# Nanobody design against a DJ-1/PfpI domain-containing protein

Target, a DJ-1/PfpI domain-containing protein from Sphaerotilaceae (possibly one domain of it): MNTPTRTVHLYLFEGFADWEAAYAVAGINTPEFQKTPGDWQVKTVAAAGANLTRSMGGLSVMPDIRLSTLFPDDSELLILPGGAGWDKGEHMEAAKKAQEFLDAGKRVAAICGATAGLARLGVLDDRQHTSNALSYLKGVEEYAGSDRYVDEPVVSDRGLLTAGGMSALDFARAIFETLDIYEPDTLEAWYQLNKTGKSAYFAKMAQAAEGR

Starting nanobody, numbered sequentially along the chain: QVQLQESGGGLVQPGGSLRLSCAASGFTFSTIYMSWVRQAPGEGREWVSYISDLFGLTYYADSVKGRFTIARDNVKNTLYLLMDSLKSDDTAVYYCARMVLVRVSPTGLKRKLVWGQGTQVTVSS

Predicted structure:
Amino acid sequence: MNTPTRTVHLYLFEGFADWEAAYAVAGINTPEFQKTPGDWQVKTVAAAGANLTRSMGGLSVMPDIRLSTLFPDDSELLILPGGAGWDKGEHMEAAKKAQEFLDAGKRVAAICGATAGLARLGVLDDRQHTSNALSYLKGVEEYAGSDRYVDEPVVSDRGLLTAGGMSALDFARAIFETLDIYEPDTLEAWYQLNKTGKSAYFAKMAQAAEGR
Amino acid sequence: QVQLQESGGGLVQPGGSLRLSCAASGFTFSTIYMSWVRQAPGEGREWVSYISDLFGLTYYADSVKGRFTIARDNVKNTLYLLMDSLKSDDTAVYYCARMVLVRVSPTGLKRKLVWGQGTQVTVSS
Repeated sequence: MNTPTRTVHLYLFEGFADWEAAYAVAGINTPEFQKTPGDWQVKTVAAAGANLTRSMGGLSVMPDIRLSTLFPDDSELLILPGGAGWDKGEHMEAAKKAQEFLDAGKRVAAICGATAGLARLGVLDDRQHTSNALSYLKGVEEYAGSDRYVDEPVVSDRGLLTAGGMSALDFARAIFETLDIYEPDTLEAWYQLNKTGKSAYFAKMAQAAEGR
Repeated sequence: QVQLQESGGGLVQPGGSLRLSCAASGFTFSTIYMSWVRQAPGEGREWVSYISDLFGLTYYADSVKGRFTIARDNVKNTLYLLMDSLKSDDTAVYYCARMVLVRVSPTGLKRKLVWGQGTQVTVSS
């Protein structure tokens, strides 16, 4: 039995923000326009094991694996979506797993409230990063990274990718670019198609897939 | 083994109409999009229209926009090009093409562009 060779992991928890990673995980699991179709998969991971997890939007999802069984060598990227629990200091096992990934030279992508979880561990203090706003991160007592905050939709530095919660499409584009999942022309057309809805960008995706 | 066969070409006067059909058979994998491509004598290929499999998004080259309509019948596995207000500049061999996803290993997939044999459209007074 054979599986894709490259796996991205999405952290799930009660109340996770459905939309924040949706473009990313859909584009990773959907091979049609990828550079090497079929190489990639997404697996879901949760702290408490294989219990149904309910999203902010009310979707019920069964996680694939337990967070404690996830190791950096098994993964190309750990994605941390937002949700209210980060503001309450929850999900610190996942934040520590993310630090473990970065220490091992692997990648982490954190959006919205997940950036506050990383801030609590000092992960942002010596990296370029972004969030919902600088003032949002300043609400985290442990945060000392203000001089490295960059007011952009998405920021990448040394394997860490961070985004504000309103930047789900930009977040996905940055993930695809970092993992080299799509040809650059295909990725730009994909981004513009999803941003604007204009079918001329679908034609550009088709042209790029044909090598034109 | 994937096969595409065009039909419906012919000789027509300027201002006339034609409907091209493209029947597909032998598919064992998924279609990403379908297209019509034309080639006039001594010229390169021109992609005149696309239709995506997901959502049915359509696109038309400026040269045919408003005059041509791409359509599909997924039950019959057939692609159409409805051509109205034909001009002499539309004279070409018209090919249907499909971009398909083919399994090349247990985990590996590859995009493949599959072409029909073409049908001649001649617009002349």

All structures and binding outcomes were computed predictions, and none was checked by experiment.

Candidate 1. Y59→M replaced a CDR2 tyrosine that rested against target A200 and A203. Predicted affinity was severely compromised relative to the starting design, which remained the incumbent. No reliable bound arrangement emerged, so there were no new contacts to inspect. A flat ring probably covered these small helical side chains better than a flexible methionine could.

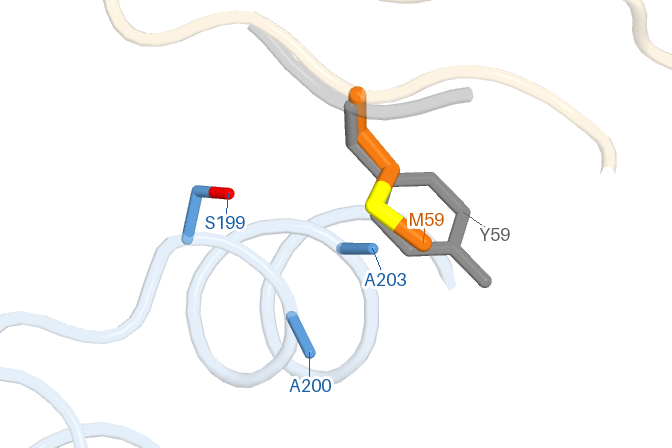
Y59→M near target S199, A200 and A203, with the old side chain in gray, the new one in orange and target residues in blue. Here and below, any dashes link polar atoms that lie close in one sampled model; the text goes by what most predictions agree on, which may be fewer bonds.

Candidate 2. L101→N changed a CDR3 leucine that touched target P31, E32 and P37. Set against the incumbent, the variant was far inferior in predicted binding and was dropped. The complex could not be modelled with confidence. Proline rings offer a largely nonpolar surface, which likely suited leucine better than a polar amide.

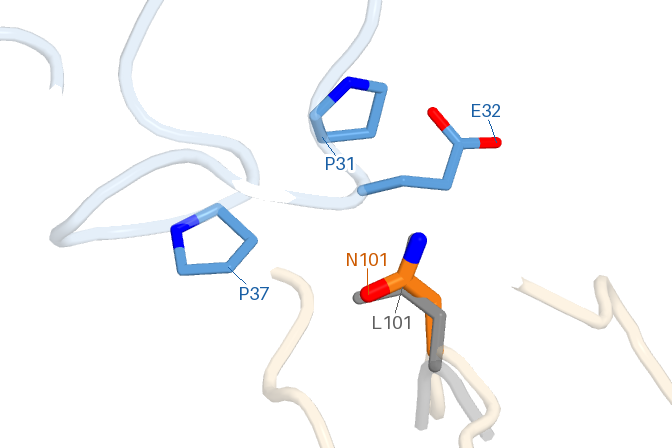
L101→N beside target P31, E32 and P37.

Candidate 3. I32→T altered the CDR1 isoleucine lying against target E32 and F33. Predicted binding deteriorated sharply, and the incumbent stayed. The variant had no dependable placement on the target. Threonine keeps the branched shape of isoleucine but is smaller and more polar, so it may have covered the target's phenylalanine poorly.

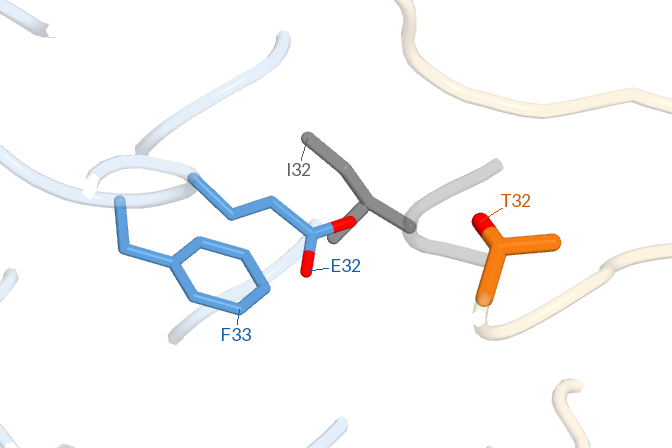
I32→T with target E32 and F33.

Candidate 4. L113→G removed a CDR3 side chain that leaned on target E210. The predicted effect on binding was essentially null, and the mutation was not kept. Glycine made no lasting contact with the target, suggesting that the leucine's contact with this charged residue contributed little.

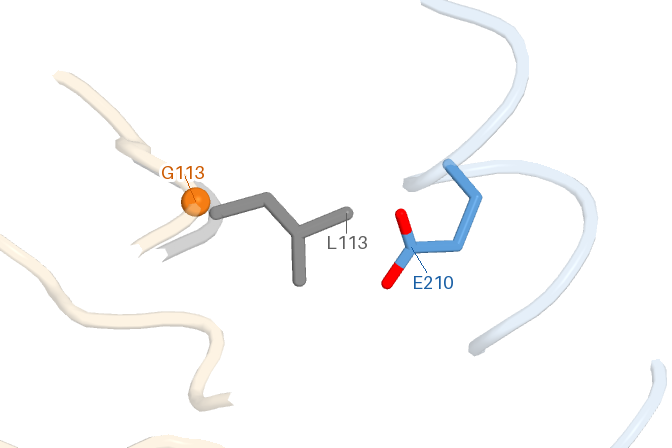
L113→G next to target E210.

Candidate 5. D53→I exchanged a CDR2 aspartate that had no consistent contact with the target. Predicted affinity improved, and the variant became the incumbent. Isoleucine did not engage the target either, so the contacts left the gain unexplained. Removing a negative charge may have eased the approach to a site bearing target E32 and E210, or the loop's preferred shape may have changed.

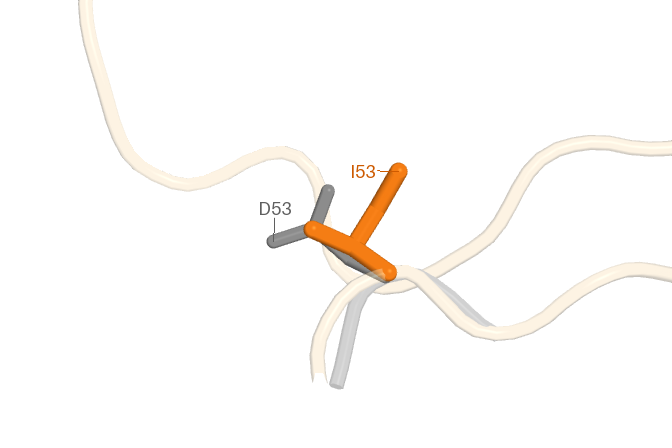
D53→I, with no target residue near enough to be drawn.

Candidate 6. I32→M put an unbranched side chain where the binder's isoleucine met target E32 and F33. Compared with the incumbent, its predicted binding was inferior, and it was set aside. Methionine touched the same two residues, and binder R111 reached target P37. However, binder Y50 lost its hydrogen bond to target R212, and binder L57 parted from target L193. The different shape may have shifted how the nanobody sat.

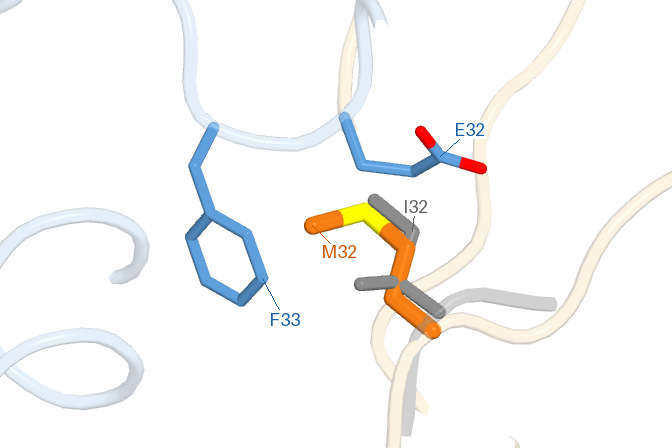
I32→M with target E32 and F33.

Candidate 7. S30→R lengthened a CDR1 residue that had no stable hold on the target. Predicted binding improved, and the mutation joined D53→I in the incumbent. The arginine formed a salt bridge with target E32. Its long, positively charged side chain apparently reached an acidic partner that serine could not, adding an interaction at the rim without costing any others.

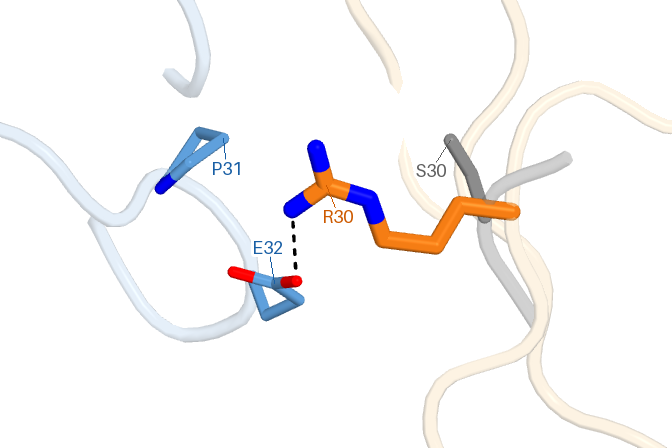
S30→R near target P31 and E32.

Candidate 8. M99→R introduced a charge where a CDR3 methionine contacted target A209. The predicted effect on binding was strongly unfavorable, so methionine stayed. No trustworthy model of the complex resulted. Although target E210 lay nearby, the space over the alanine was probably too confined or too nonpolar for a bulky charged group.

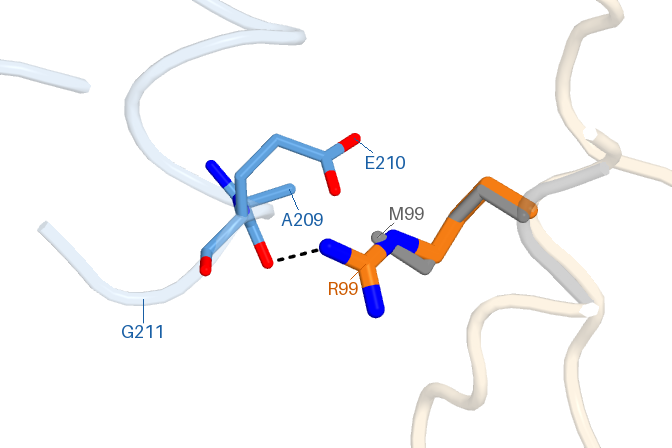
M99→R beside target A209, E210 and G211.

Candidate 9. S52→L enlarged a CDR2 serine that sat against target F202. Predicted affinity was compromised, and the incumbent stood. Leucine touched both F33 and F202 of the target, but binder R111 lost contact with target F33, as did binder L113 with target E210. The extra bulk may have crowded an already fitted interface, even though leucine is chemically suited to aromatic neighbors.

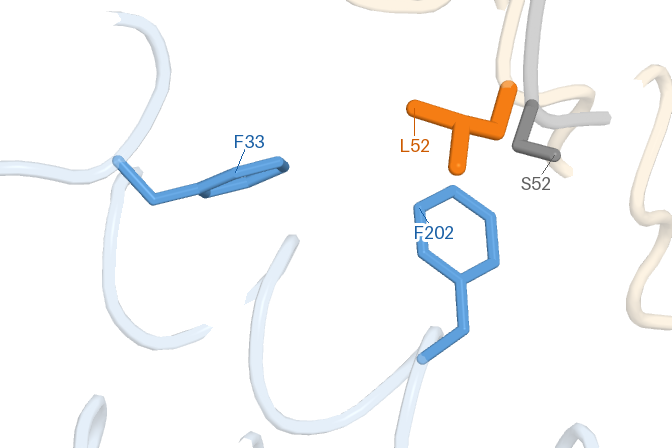
S52→L with target F33 and F202.

Candidate 10. I32→R placed a long, basic side chain where the binder's isoleucine touched target E32 and F33. Against the incumbent, predicted binding was far inferior, and the mutation was discarded. The nanobody could not be placed with any certainty. Together with the threonine and methionine results, this suggested a need for isoleucine's branched, nonpolar shape, despite the neighboring acid.

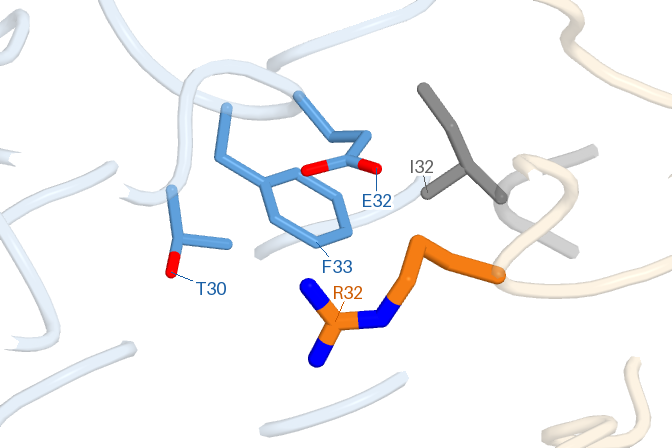
I32→R near target T30, E32 and F33.

Candidate 11. Y33→H changed a CDR1 tyrosine that nestled among target F33, F202 and A206 and hydrogen-bonded to target E210 and the A206 backbone. Predicted binding deteriorated greatly, and tyrosine was retained. The variant yielded no convincing bound structure. The smaller, more polar histidine probably could neither fill the space between the target's loop and helix nor reach the same hydrogen-bond partners.

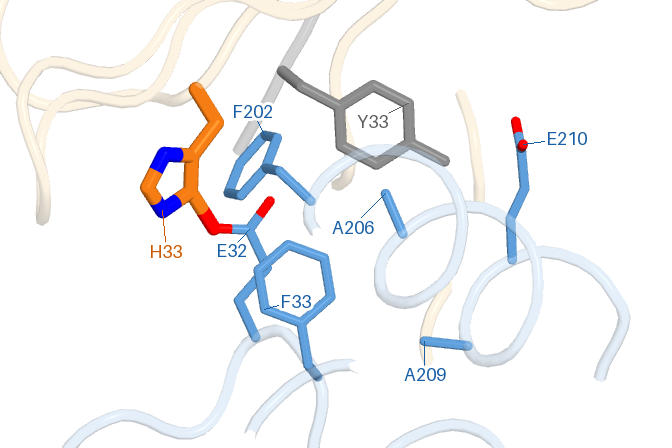
Y33→H among target F33, F202, A206 and E210.

Candidate 12. L109→I moved the branch point of a CDR3 leucine that touched target P31, P37 and G38 and shared a backbone hydrogen bond with P37. The predicted effect on binding was unfavorable, and the incumbent was unchanged. Isoleucine kept only the packing against target P37, while binder M99 gained contact with target E210. Branching next to the backbone may have hindered the loop's close fit.

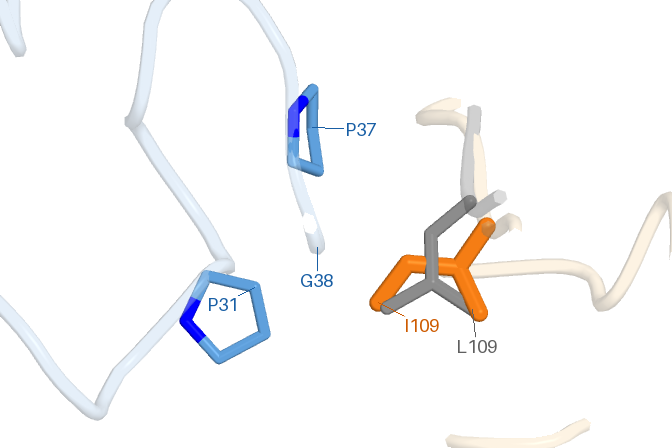
L109→I beside target P31, P37 and G38.

Candidate 13. I51→F put an aromatic ring in place of a CDR2 isoleucine that only grazed target F202. Predicted affinity improved greatly, and this variant, which also carried S30→R + D53→I, became the incumbent. The phenylalanine itself had no persistent target contact, but binder L54 now lay against target T30 and F33, and binder F55 reached target L193. Binder W47 lost its packing with target E210, binder Y50 its hydrogen bond to that residue, and binder L101 its contact with target E32. The ring probably acted indirectly, repositioning CDR2 so that its hydrophobic tip met the target more fully.

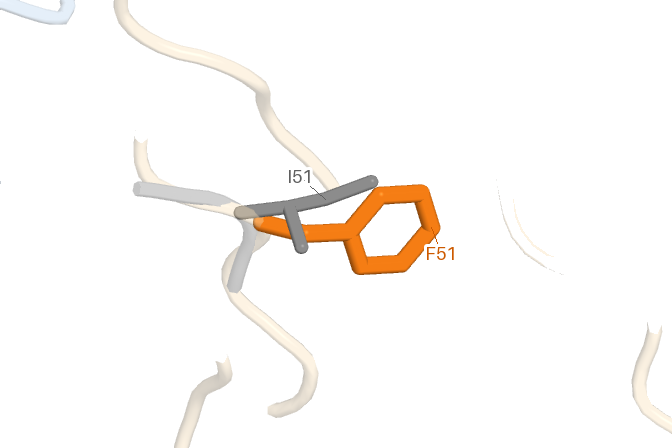
I51→F, with no target residue within drawing distance.

Candidate 14. L57→I swapped in an isomer for the CDR2 leucine resting on target S199 and F202. Its predicted binding was practically indistinguishable from the incumbent's, and it was not adopted. Isoleucine touched target L193 and S199, and the backbone of binder T58 lost its hydrogen bond to S199. The new nonpolar contact may have roughly offset what was given up.

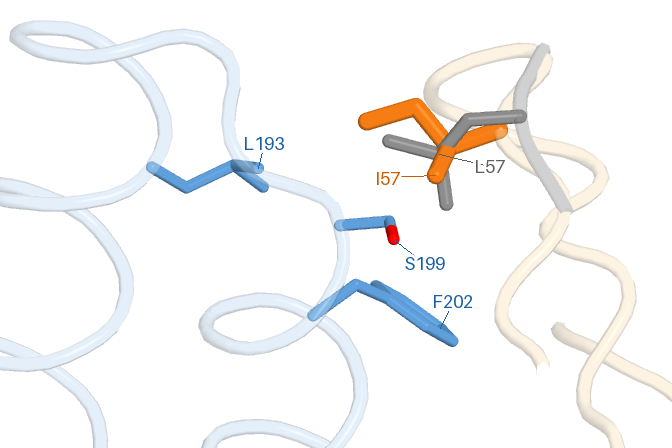
L57→I with target L193, S199 and F202.

Candidate 15. L109→Y installed a ring at the CDR3 position whose leucine now touched target P31 and P37. Predicted binding held steady, and leucine stayed. Tyrosine lay against target P37 and G38 and made a backbone hydrogen bond with P37. Like leucine, it does not branch at its first side-chain carbon, which could explain why it was tolerated better than isoleucine.

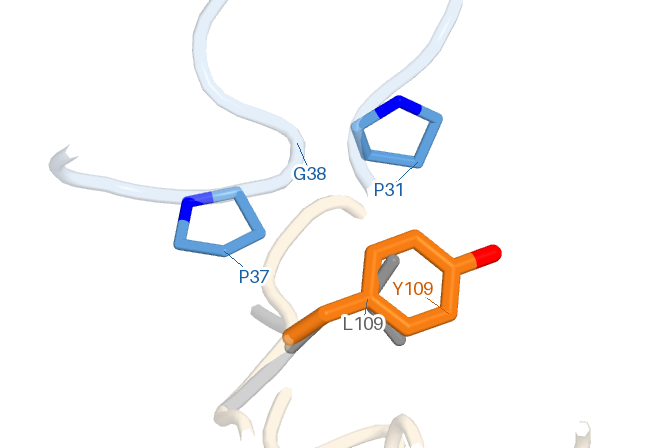
L109→Y beside target P31, P37 and G38.

Candidate 16. L113→R brought a positive charge to the CDR3 position adjoining target E210. The predicted effect on binding was unfavorable, and the mutation was dropped. Arginine formed a salt bridge with E210, binder W47 gained packing against that residue, and binder L101 regained target E32. However, W47 lost its hydrogen bond to E210 and its contact with target R212, and binder Y50 lost its hydrogen bond to R212. The new ion pair seemed to disrupt a more valuable polar network.

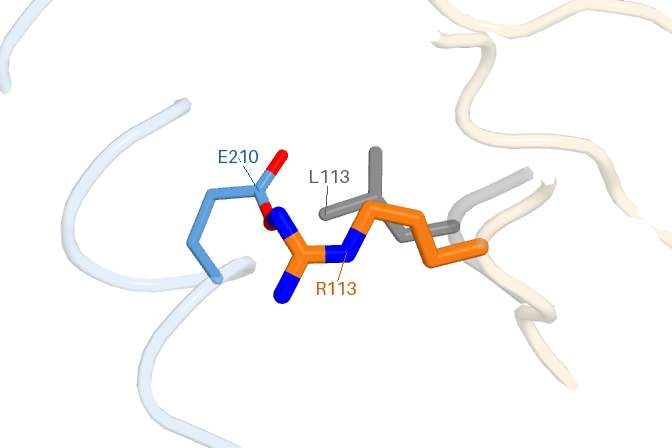
L113→R next to target E210.

Candidate 17. M99→V shortened the CDR3 side chain that lay on target A209. Predicted affinity was compromised, and the incumbent remained. Valine merely brushed target E210. Binder Y33 lost its hydrogen bond to the target A206 backbone, while target E210 lost its hydrogen bond with binder W47 and its contact with binder L113. Given the arginine result as well, this position probably needed both reach and a lack of charge.

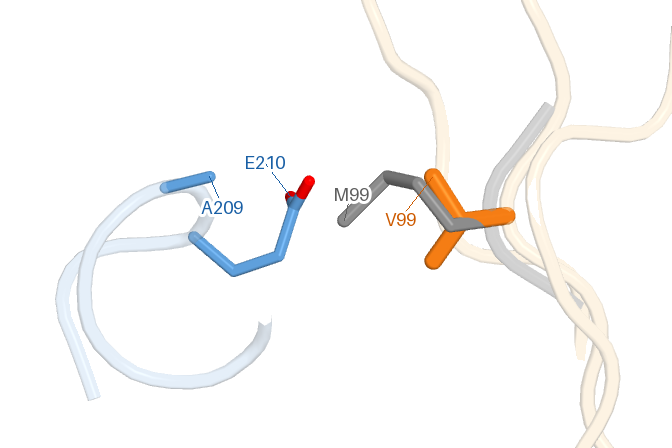
M99→V near target A209 and E210.

The best design overall carried S30→R + I51→F + D53→I. Its interface was modelled with confidence, and it was predicted to bind far better than the starting nanobody.

Final sequence: QVQLQESGGGLVQPGGSLRLSCAASGFTFRTIYMSWVRQAPGEGREWVSYFSILFGLTYYADSVKGRFTIARDNVKNTLYLLMDSLKSDDTAVYYCARMVLVRVSPTGLKRKLVWGQGTQVTVSS

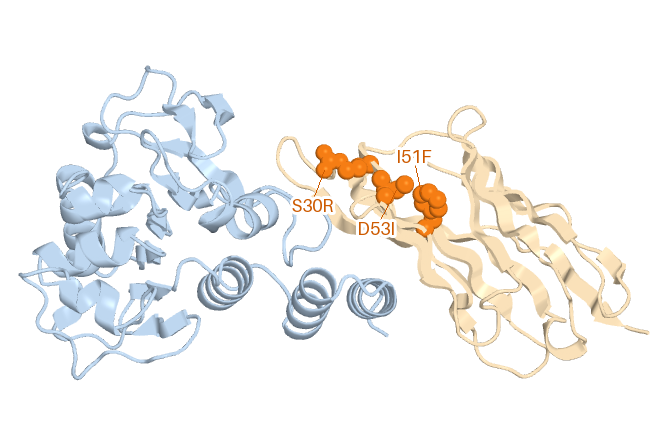
The whole final complex, with the target in pale blue, the binder in pale orange and the side chains that differ from the start as orange spheres.

The predictions favored a binder that spanned the target's loop from T30 to P37 and its helical surface around F202 and A206. Binder Y33 linked the two, apparently needing both a large ring and hydrogen-bonding reach. Around it, the preferred binder residues were isoleucine at 32, tyrosine at 59 over the target's alanines, a long uncharged methionine at 99, and leucine at 101 against the target's prolines. Binder position 109 accepted leucine or tyrosine, 57 accepted leucine or isoleucine, and 113 could do without its side chain.

The predictions also favored an arginine at binder position 30 to pair with target E32, and hydrophobic residues at 51 and 53, although neither steadily touched the target. With phenylalanine at 51, binder L54 covered target T30 and F33, and binder F55 lay on a nonpolar patch of target W190, L193, F202 and M205.

On the binder, the predictions disfavored polar replacements at 32 and 101, leucine's extra bulk at 52, and branching next to the backbone at 99 and 109. They also disfavored arginine at 32, 99 and 113, despite a glutamate near each. Added positive charge was favored only at the rim, where it left the nonpolar packing and the hydrogen bonds to target E210 and R212 intact.